Q: The target is an HxlR-like transcription factor from Microbacteriaceae, with this sequence: MKKTLRSDCPIAASLDILGDRWTMLILRDMLLGGKSQFGEFAAAEGVATNILADRLATLVERGIIERVPDEADRRKYHYRVLRPGVELLPVIAELVVWGVKNTDVPPSAEFESMLNSDTRAAFVGERTKQLLAQI

The starting minibinder is: SELREVAEEVHEKMKEEIAKHGGEMSKKTGLKIMKEIAEEMQKKAPKIEIEFKIVKVDGKLIFIFNLEIDGQFILFLLVAKEKPDDN

In silico complex, binder last:
């Protein structure tokens, strides 16, 4: 991530963090799937390990996630979403809605929950509680 | 993955039950159906934890399922109109 300011626009500032496909897929995996380990992130997408490592490092630097030692296996570690990361859940949900409407991707059960405004709000609420309880 | 396959099966089963009831369901009937689906799936996938509940919102029932194994989870919701209890 650049250290220099380009614009005071909050959209532009957000894209400095989120404006990368791998970053958004990592966040999908954490926020929607509960994935926490390096080898679990974007596995179906074929991301190169150096790219994945770089994106995770950026998310840690920006305070979106943290890297923690695994309590059960000290030689392993996992990543945990912090509150600023949990706050991206409504953004991810709206991205799902837009993607289903404007592309040919069929929704799975989880994504179908986001298409109705009532179930989308309930989904975000329930998942937010679940994720915050793990911090 | 097994978690995703089980979640899709639970979702399809509940969706079918909602359709059988014309998109309307009492809370009592909904809870009974969710319990039956969860118990059936628990036999097939004993390592997957299945939690469920119903929330009422503006004359609707929101059916909530959370499936979890080894810290990974899938959450999905379905909606039906609320019907008075059959009591």
């Amino acid at each position: 991530m650049k250290k220099t300011l380009r614009s005071d626009c909050p959209i532009a500032a957000s894209l400095d963090i989120l404006g990368d496909r791998w970053t958004m897929l990592i966040l999908r995996d954490m926020l929607l799937g509960g994935k926490s380990q390096f080898g679990e992130f974007a596995a179906a997408e074929g991301v190169a390990t150096n790219i994945l490592a770089d994106r995770l490092a950026t998310l840690v630097e920006r305070g979106i996630i943290e890297r923690v030692p695994d309590e059960a296996d000290r030689r392993k570690y996992h990543y945990r979403v912090l509150r600023p990361g949990v706050e991206l859940l409504p953004v991810i949900a709206e991205l799902v809605v837009w993607g289903v409407k404007n592309t040919d991707v069929p929704p799975s059960a989880e994504f179908e929950s986001m298409l109705n405004s009532d179930t989308r709000a309930a989904f975000v609420g329930e998942r937010t509680k679940q994720l915050l309880a793990q911090i | 993955s097994e978690l995703r396959e089980v979640a899709e099966e639970v979702h399809e089963k509940m969706k079918e039950e909602i359709a059988k009831h014309g998109g309307e369901m009492s809370k009592k009937t909904g809870l009974k159906i969710m319990k039956e689906i969860a118990e059936e799936m628990q036999k097939k996938a004993p390592k997957i934890e299945i939690e469920f509940k119903i929330v009422k919102v503006d004359g609707k029932l929101i059916f909530i399922f959370n499936l979890e194994i080894d810290g990974q989870f899938i959450l999905f919701l379905l909606v039906a109109k609320e019907k008075p209890d059959d009591n």

A: All the structures and binding outcomes discussed here are computed predictions, not measurements.

Q: The first candidate edits the binder with E68F on strand 2, plus F73H and L77Y on strand 3. How does it fare?

A: It is predicted to bind far worse than the starting design, and has no reliable placement on the target. Binder E68 has no steady contact to lose, but F73 lies against target L32, G33, G34, R127 and Q130, and L77 against target S113, T119, A122 and F123. A more polar ring at 73 or a bulkier one at 77 could upset that fit, though the edits cannot be separated here.

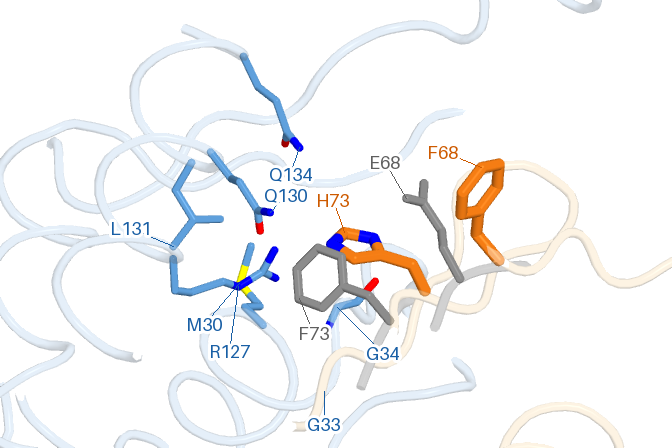
F73H and E68F near target G33, G34, R127 and Q130, with old side chains gray, new ones orange and target residues blue. Dashes in these pictures mark polar contacts in a single prediction; the text follows the consensus of the predictions, so the two can differ.

Q: What about L77A alone?

A: The modelled interaction gets stronger, so this becomes the parent sequence, the design that further edits build on. Alanine keeps the backbone hydrogen bond to target S113 and still touches T119, while giving up A122 and F123. Elsewhere, binder N66 gains a hydrogen bond to target Q130, and binder K53 settles against target E126, although near the like charge of K129. Binder Q72 and L75 lose contact with target K35 and R127, respectively. The small methyl group may let the sheet seat more comfortably.

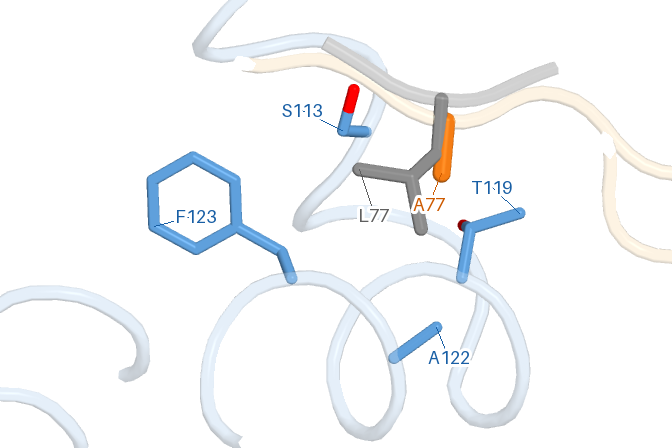
L77A beside target S113, T119, A122 and F123.

Q: And A77Y, at the same position?

A: That candidate is strongly disfavored by the calculation, which finds no dependable bound arrangement. Since the backbone at 77 comes close enough to hydrogen-bond with target S113, there is probably too little room for a tyrosine ring. Tyrosine alone could therefore account for the first candidate's result, without clearing the other two edits. Alanine stays.

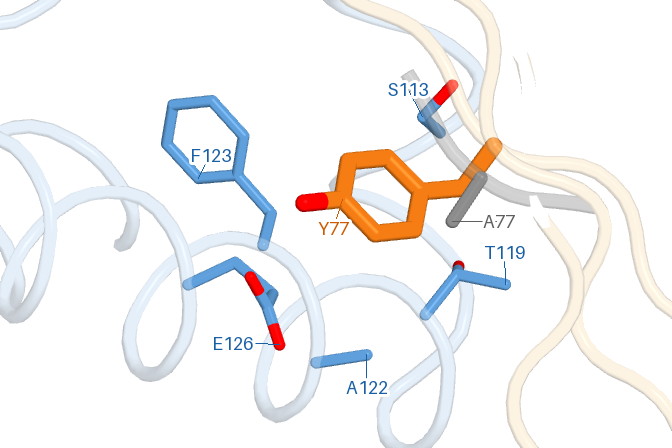
A77Y with target S113, T119, A122, F123 and E126.

Q: What does G71L do in the loop between strands 2 and 3?

A: It makes a poorer predicted binder and is dropped. Either residue only grazes target G34, but binder I62 loses its contact with target D118, and binder F73 with target L32. Glycine allows backbone angles that leucine adopts poorly, so the edit may strain the turn and shift the adjoining strands.

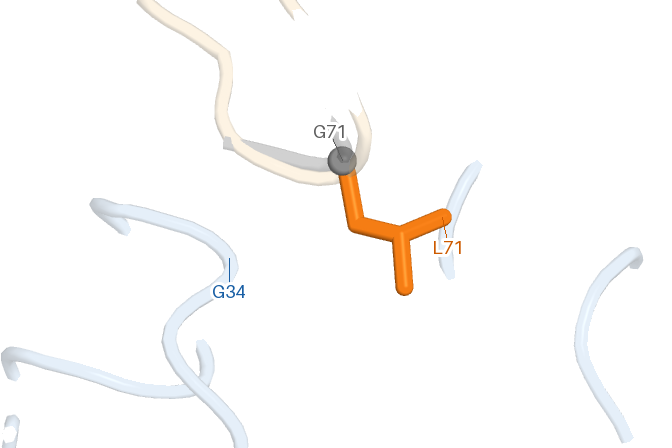
G71L next to target G34.

Q: How about R4K, in helix 1?

A: Predicted binding is essentially unchanged, and the parent sequence keeps arginine. Binder R4 only brushes target S108 and E110, while lysine has no steady partner. Swapping one positive side chain for another at the rim seems to matter little.

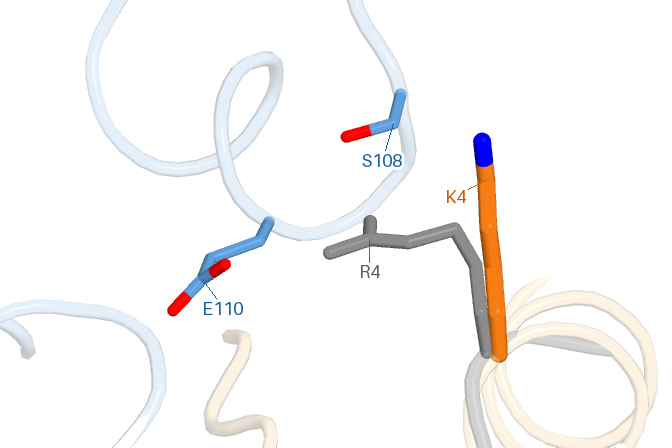
R4K near target S108 and E110.

Q: Suppose A7V in helix 1 is combined with I62E on strand 2 and F76Q on strand 3?

A: The modelled interaction gets much weaker, with no trustworthy docking, and none of these is kept. In the parent sequence, A7 skims target A109, F76 rests on that same residue, and I62 meets target D118 and T119. Glutamate at 62 would put a negative charge beside D118, and glutamine at 76 would make a hydrophobic contact polar. Either could contribute.

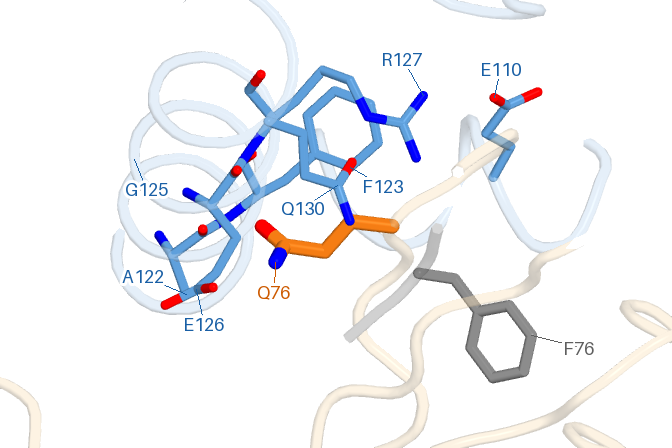
F76Q overlaid on the parent sequence's pose, with target E110, F123, E126 and R127.

Q: What happens with K60H and N66Q on strand 2, together with A77S?

A: This is a far poorer predicted binder, too uncertain in position to show new contacts, so the parent sequence stands. Mostly neutral histidine would weaken the salt bridge from binder K60 to target D118, and the longer glutamine could misalign the hydrogen bond to target Q130. Serine is small but adds a polar group where alanine meets target T119. The share of each edit is unknown.

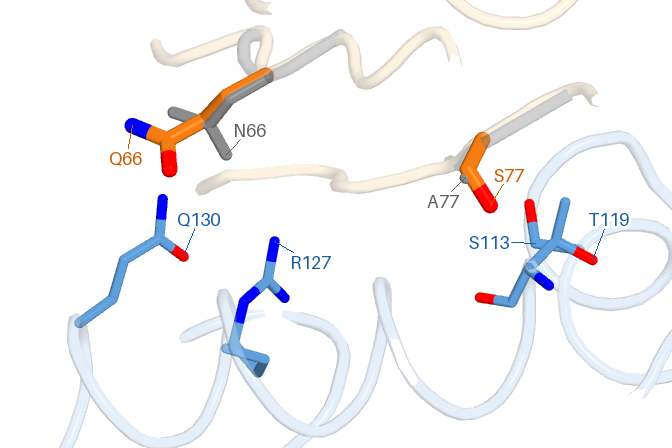
A77S and N66Q overlaid on the parent sequence's pose, with target S113, T119, R127 and Q130.

Q: And A7I with N66S and, on strand 1, K53M?

A: The calculation heavily disfavors this set, and it is discarded. No convincing complex emerges. Methionine cannot replace the salt bridge from binder K53 to target E126, even if it relieves repulsion from target K129. Serine may fall short of target Q130, and isoleucine adds bulk near target A109. Losing the polar links is a plausible cause, but not an isolated one.

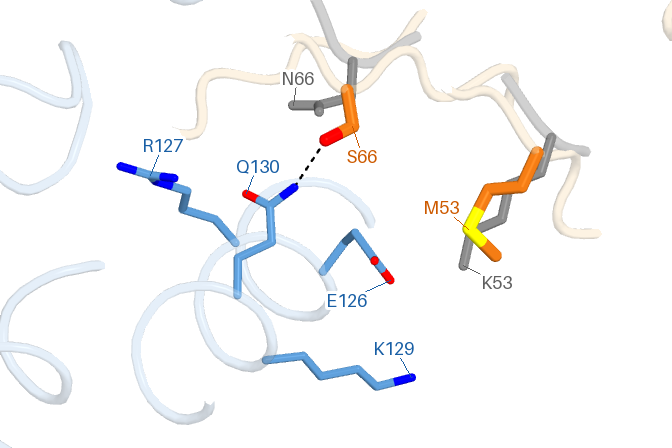
K53M and N66S beside target E126, R127, K129 and Q130.

Q: What if strand 3 takes F73D, I74D and L75Y in a row?

A: The candidate is predicted to bind far worse, with no clear binding mode, and is set aside. In the parent sequence, F73 covers target L32 through G34 and R127, I74 touches target E110, and L75 meets target F123 and E126. Aspartates are costly to bury, and one would face the negative E110. Tyrosine might also crowd the space leucine fills.

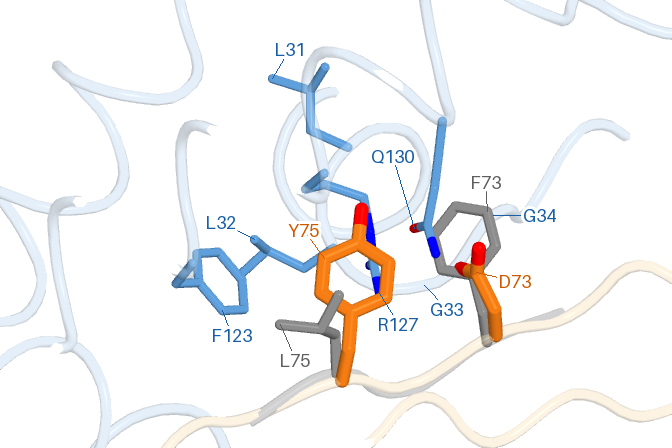
F73D and L75Y overlaid on the parent sequence's pose, with target L32, G33, G34, F123 and R127.

Q: How does F73M do by itself?

A: It is predicted to bind better and joins the parent sequence. Methionine preserves the backbone-to-backbone hydrogen bond with target G33 and the packing against G33, G34 and R127, though not L32. Binder Q72 regains target K35, while binder K53 packs less against target E126. A flexible hydrophobic chain may follow this glycine-lined surface more easily than a rigid ring.

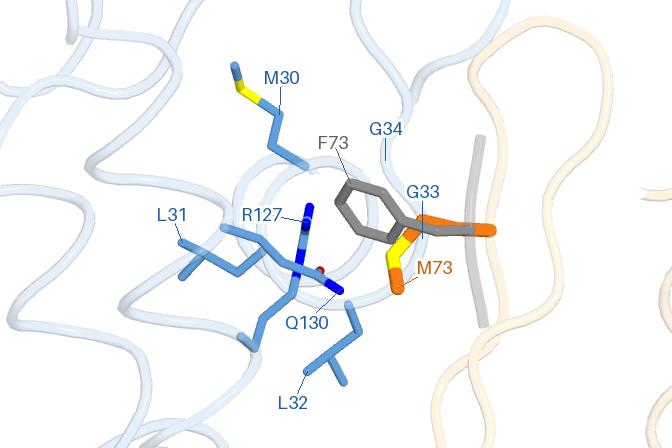
F73M with target L32, G33, G34 and R127.

Q: What is the effect of I62R, on strand 2?

A: The modelled interaction becomes far weaker, and the binder can no longer be placed with confidence. Isoleucine, which is retained, nestles against target D118, T119 and A122. Arginine might look like a partner for D118, but this spot appears to need compact hydrophobic packing. That also fits the earlier candidate containing I62E.

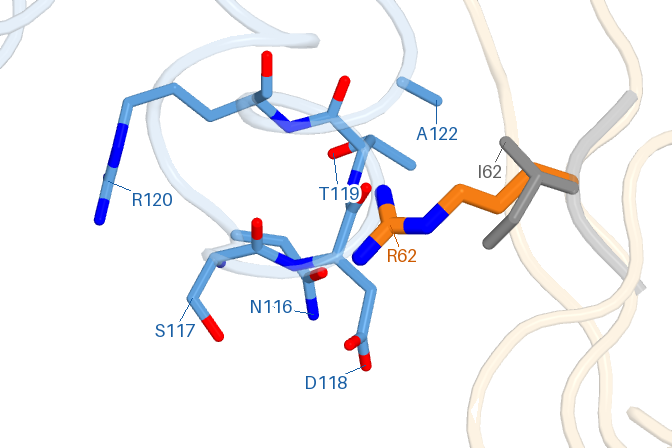
I62R overlaid on the parent sequence's pose, with target D118, T119 and A122.

Q: And F76L, on strand 3?

A: This edit is favored by the calculation and carried forward. Leucine sits against target A109 just as phenylalanine does, and elsewhere a salt bridge between binder R4 and target E110 disappears. The contacts do not explain the gain, though they show that touching A109 needs no aromatic ring.

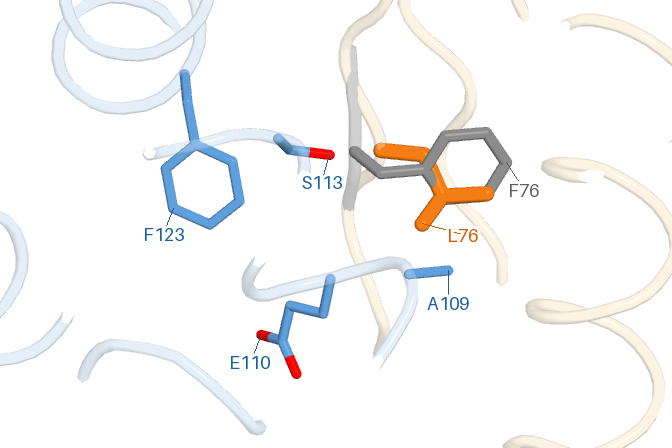
F76L near target A109, E110, S113 and F123.

Q: What does K60L do on its own?

A: It gives a much poorer predicted binder, so lysine remains. Leucine still touches target D118 but cannot form the salt bridge, and binder M73 loses its packing against target G33. As a single edit, this suggests that the charge pairing matters and that mere contact with the aspartate is no substitute.

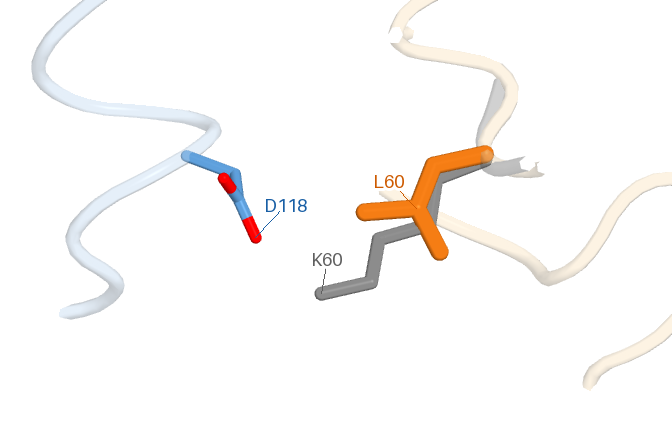
K60L beside target D118.

Q: How about Q72E, at the start of strand 3?

A: The modelled interaction stays about as strong, and the edit is not adopted. Both side chains lie against target K35, and glutamate forms no salt bridge despite the opposite charges. Perhaps water screens their attraction at this edge of the site.

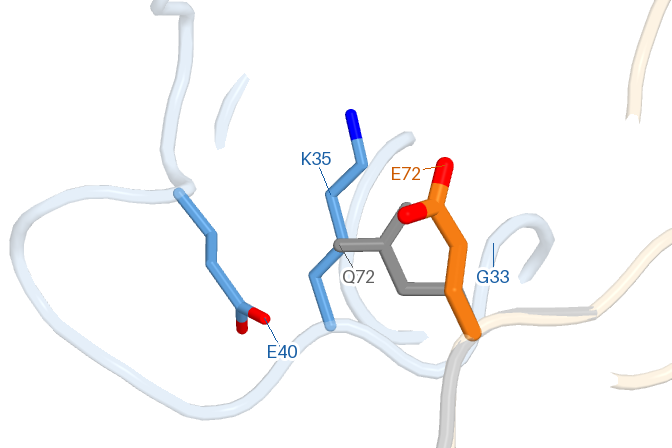
Q72E with target G33, K35 and E40.

Q: What comes of K60S, Q72P and A77K together?

A: They are strongly disfavored by the calculation, leaving the complex poorly defined and the parent sequence unchanged. Serine removes the charge that pairs with target D118, proline could distort the strand near target K35, and lysine puts a long charged chain where alanine fits against T119. Earlier single edits make binder positions 60 and 77 likely suspects, without assigning the blame.

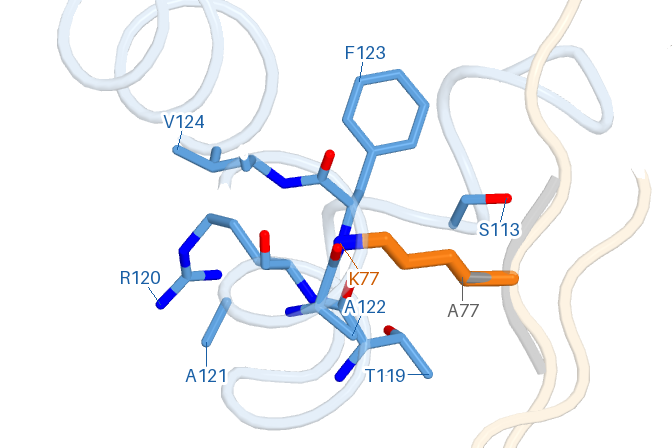
A77K overlaid on the parent sequence's pose, with target S113, T119, A122 and F123.

Q: And H11R in helix 1, combined with G71N and Q72E?

A: That candidate is predicted to bind much worse and is not kept. Arginine retains histidine's contacts with target A109 and E112 and even adds a salt bridge to E112. Asparagine lightly brushes target G33 through Q37, and binder E72 still meets target K35, while binder E8 loses target S108. These contacts hardly explain so large a drop. Since Q72E is neutral alone, suspicion falls on the arginine or the loss of the loop glycine.

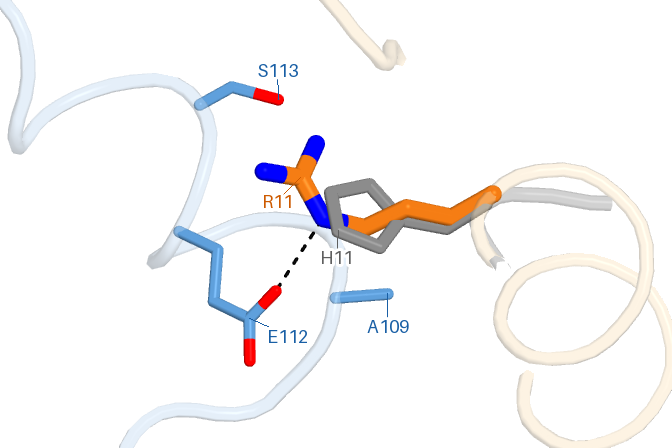
H11R beside target A109, E112 and S113.

Q: What about H11M with V55Q on strand 1 and I64L on strand 2?

A: The result is a better predicted binder, and all three edits enter the parent sequence. Methionine keeps target A109 but lets go of E112. Glutamine just reaches target A122 and E126, whereas valine has no steady contact, and leucine meets E126 as isoleucine does. Binder I62 loses target T119. Subtle repacking may be responsible, but no single edit can take the credit.

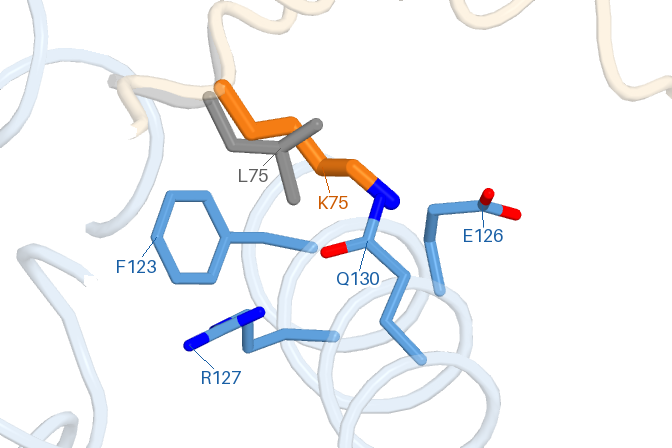
L75K overlaid on the pose of the design preceding those three edits, with target F123, E126, R127 and Q130.

Q: L75K, on strand 3, comes just before that trio and is made on the earlier parent sequence. How does it compare?

A: The modelled interaction gets far weaker, with no credible bound position. Binder L75 lies against target F123, E126 and R127, so lysine would probably bury a charge beside an aromatic ring and a positive arginine. Leucine stays, and is the residue present when H11M, V55Q and I64L are added.

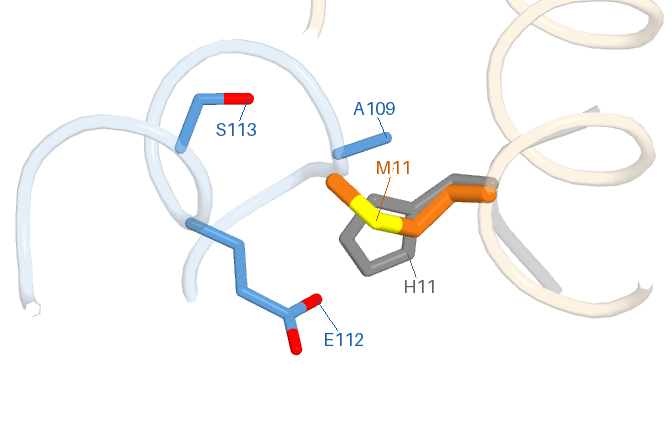
H11M near target A109, E112 and S113.

Q: Which design is best overall?

A: The one carrying H11M, V55Q, I64L, F73M, F76L and L77A is predicted to bind far better than the start, with a confidently modelled interface. Its sequence is: SELREVAEEVMEKMKEEIAKHGGEMSKKTGLKIMKEIAEEMQKKAPKIEIEFKIQKVDGKLIFLFNLEIDGQMILLALVAKEKPDDN

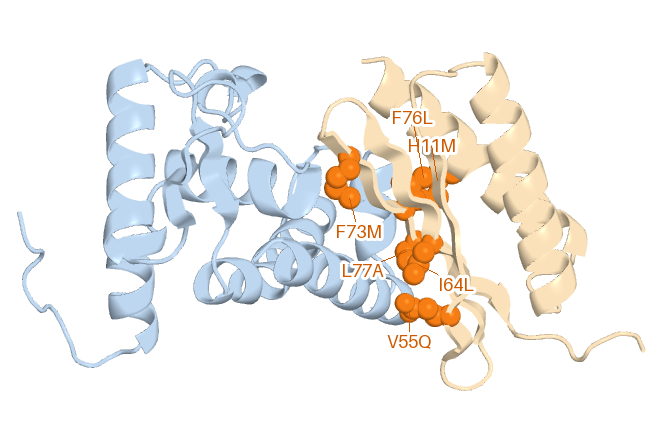
The whole final complex, with the target pale blue, the binder pale orange and side chains that differ from the start as orange spheres.

Q: What does this target want from a binder?

A: The predictions favor a strand held by backbone hydrogen bonds from binder 73 to target G33 and from binder 77 to target S113. Along it, they prefer nonaromatic hydrophobic side chains: methionine at 73, leucine at 75 against target F123, leucine at 76 against target A109, and little alanine at 77.

Around that strand, they favor hydrophobic isoleucine at 62, lysine at 60 paired with target D118, and glycine in the loop at 71. The best design also links binder E8, K15, K53 and N66 to target A109, E112, E126 and Q130, respectively, though none of those links is tested alone. The predictions argue against bulk at 77, charge at 62 or 75, and losing the positive charge at 60, and an opposite charge nearby on the target is not reason enough to replace a hydrophobic residue.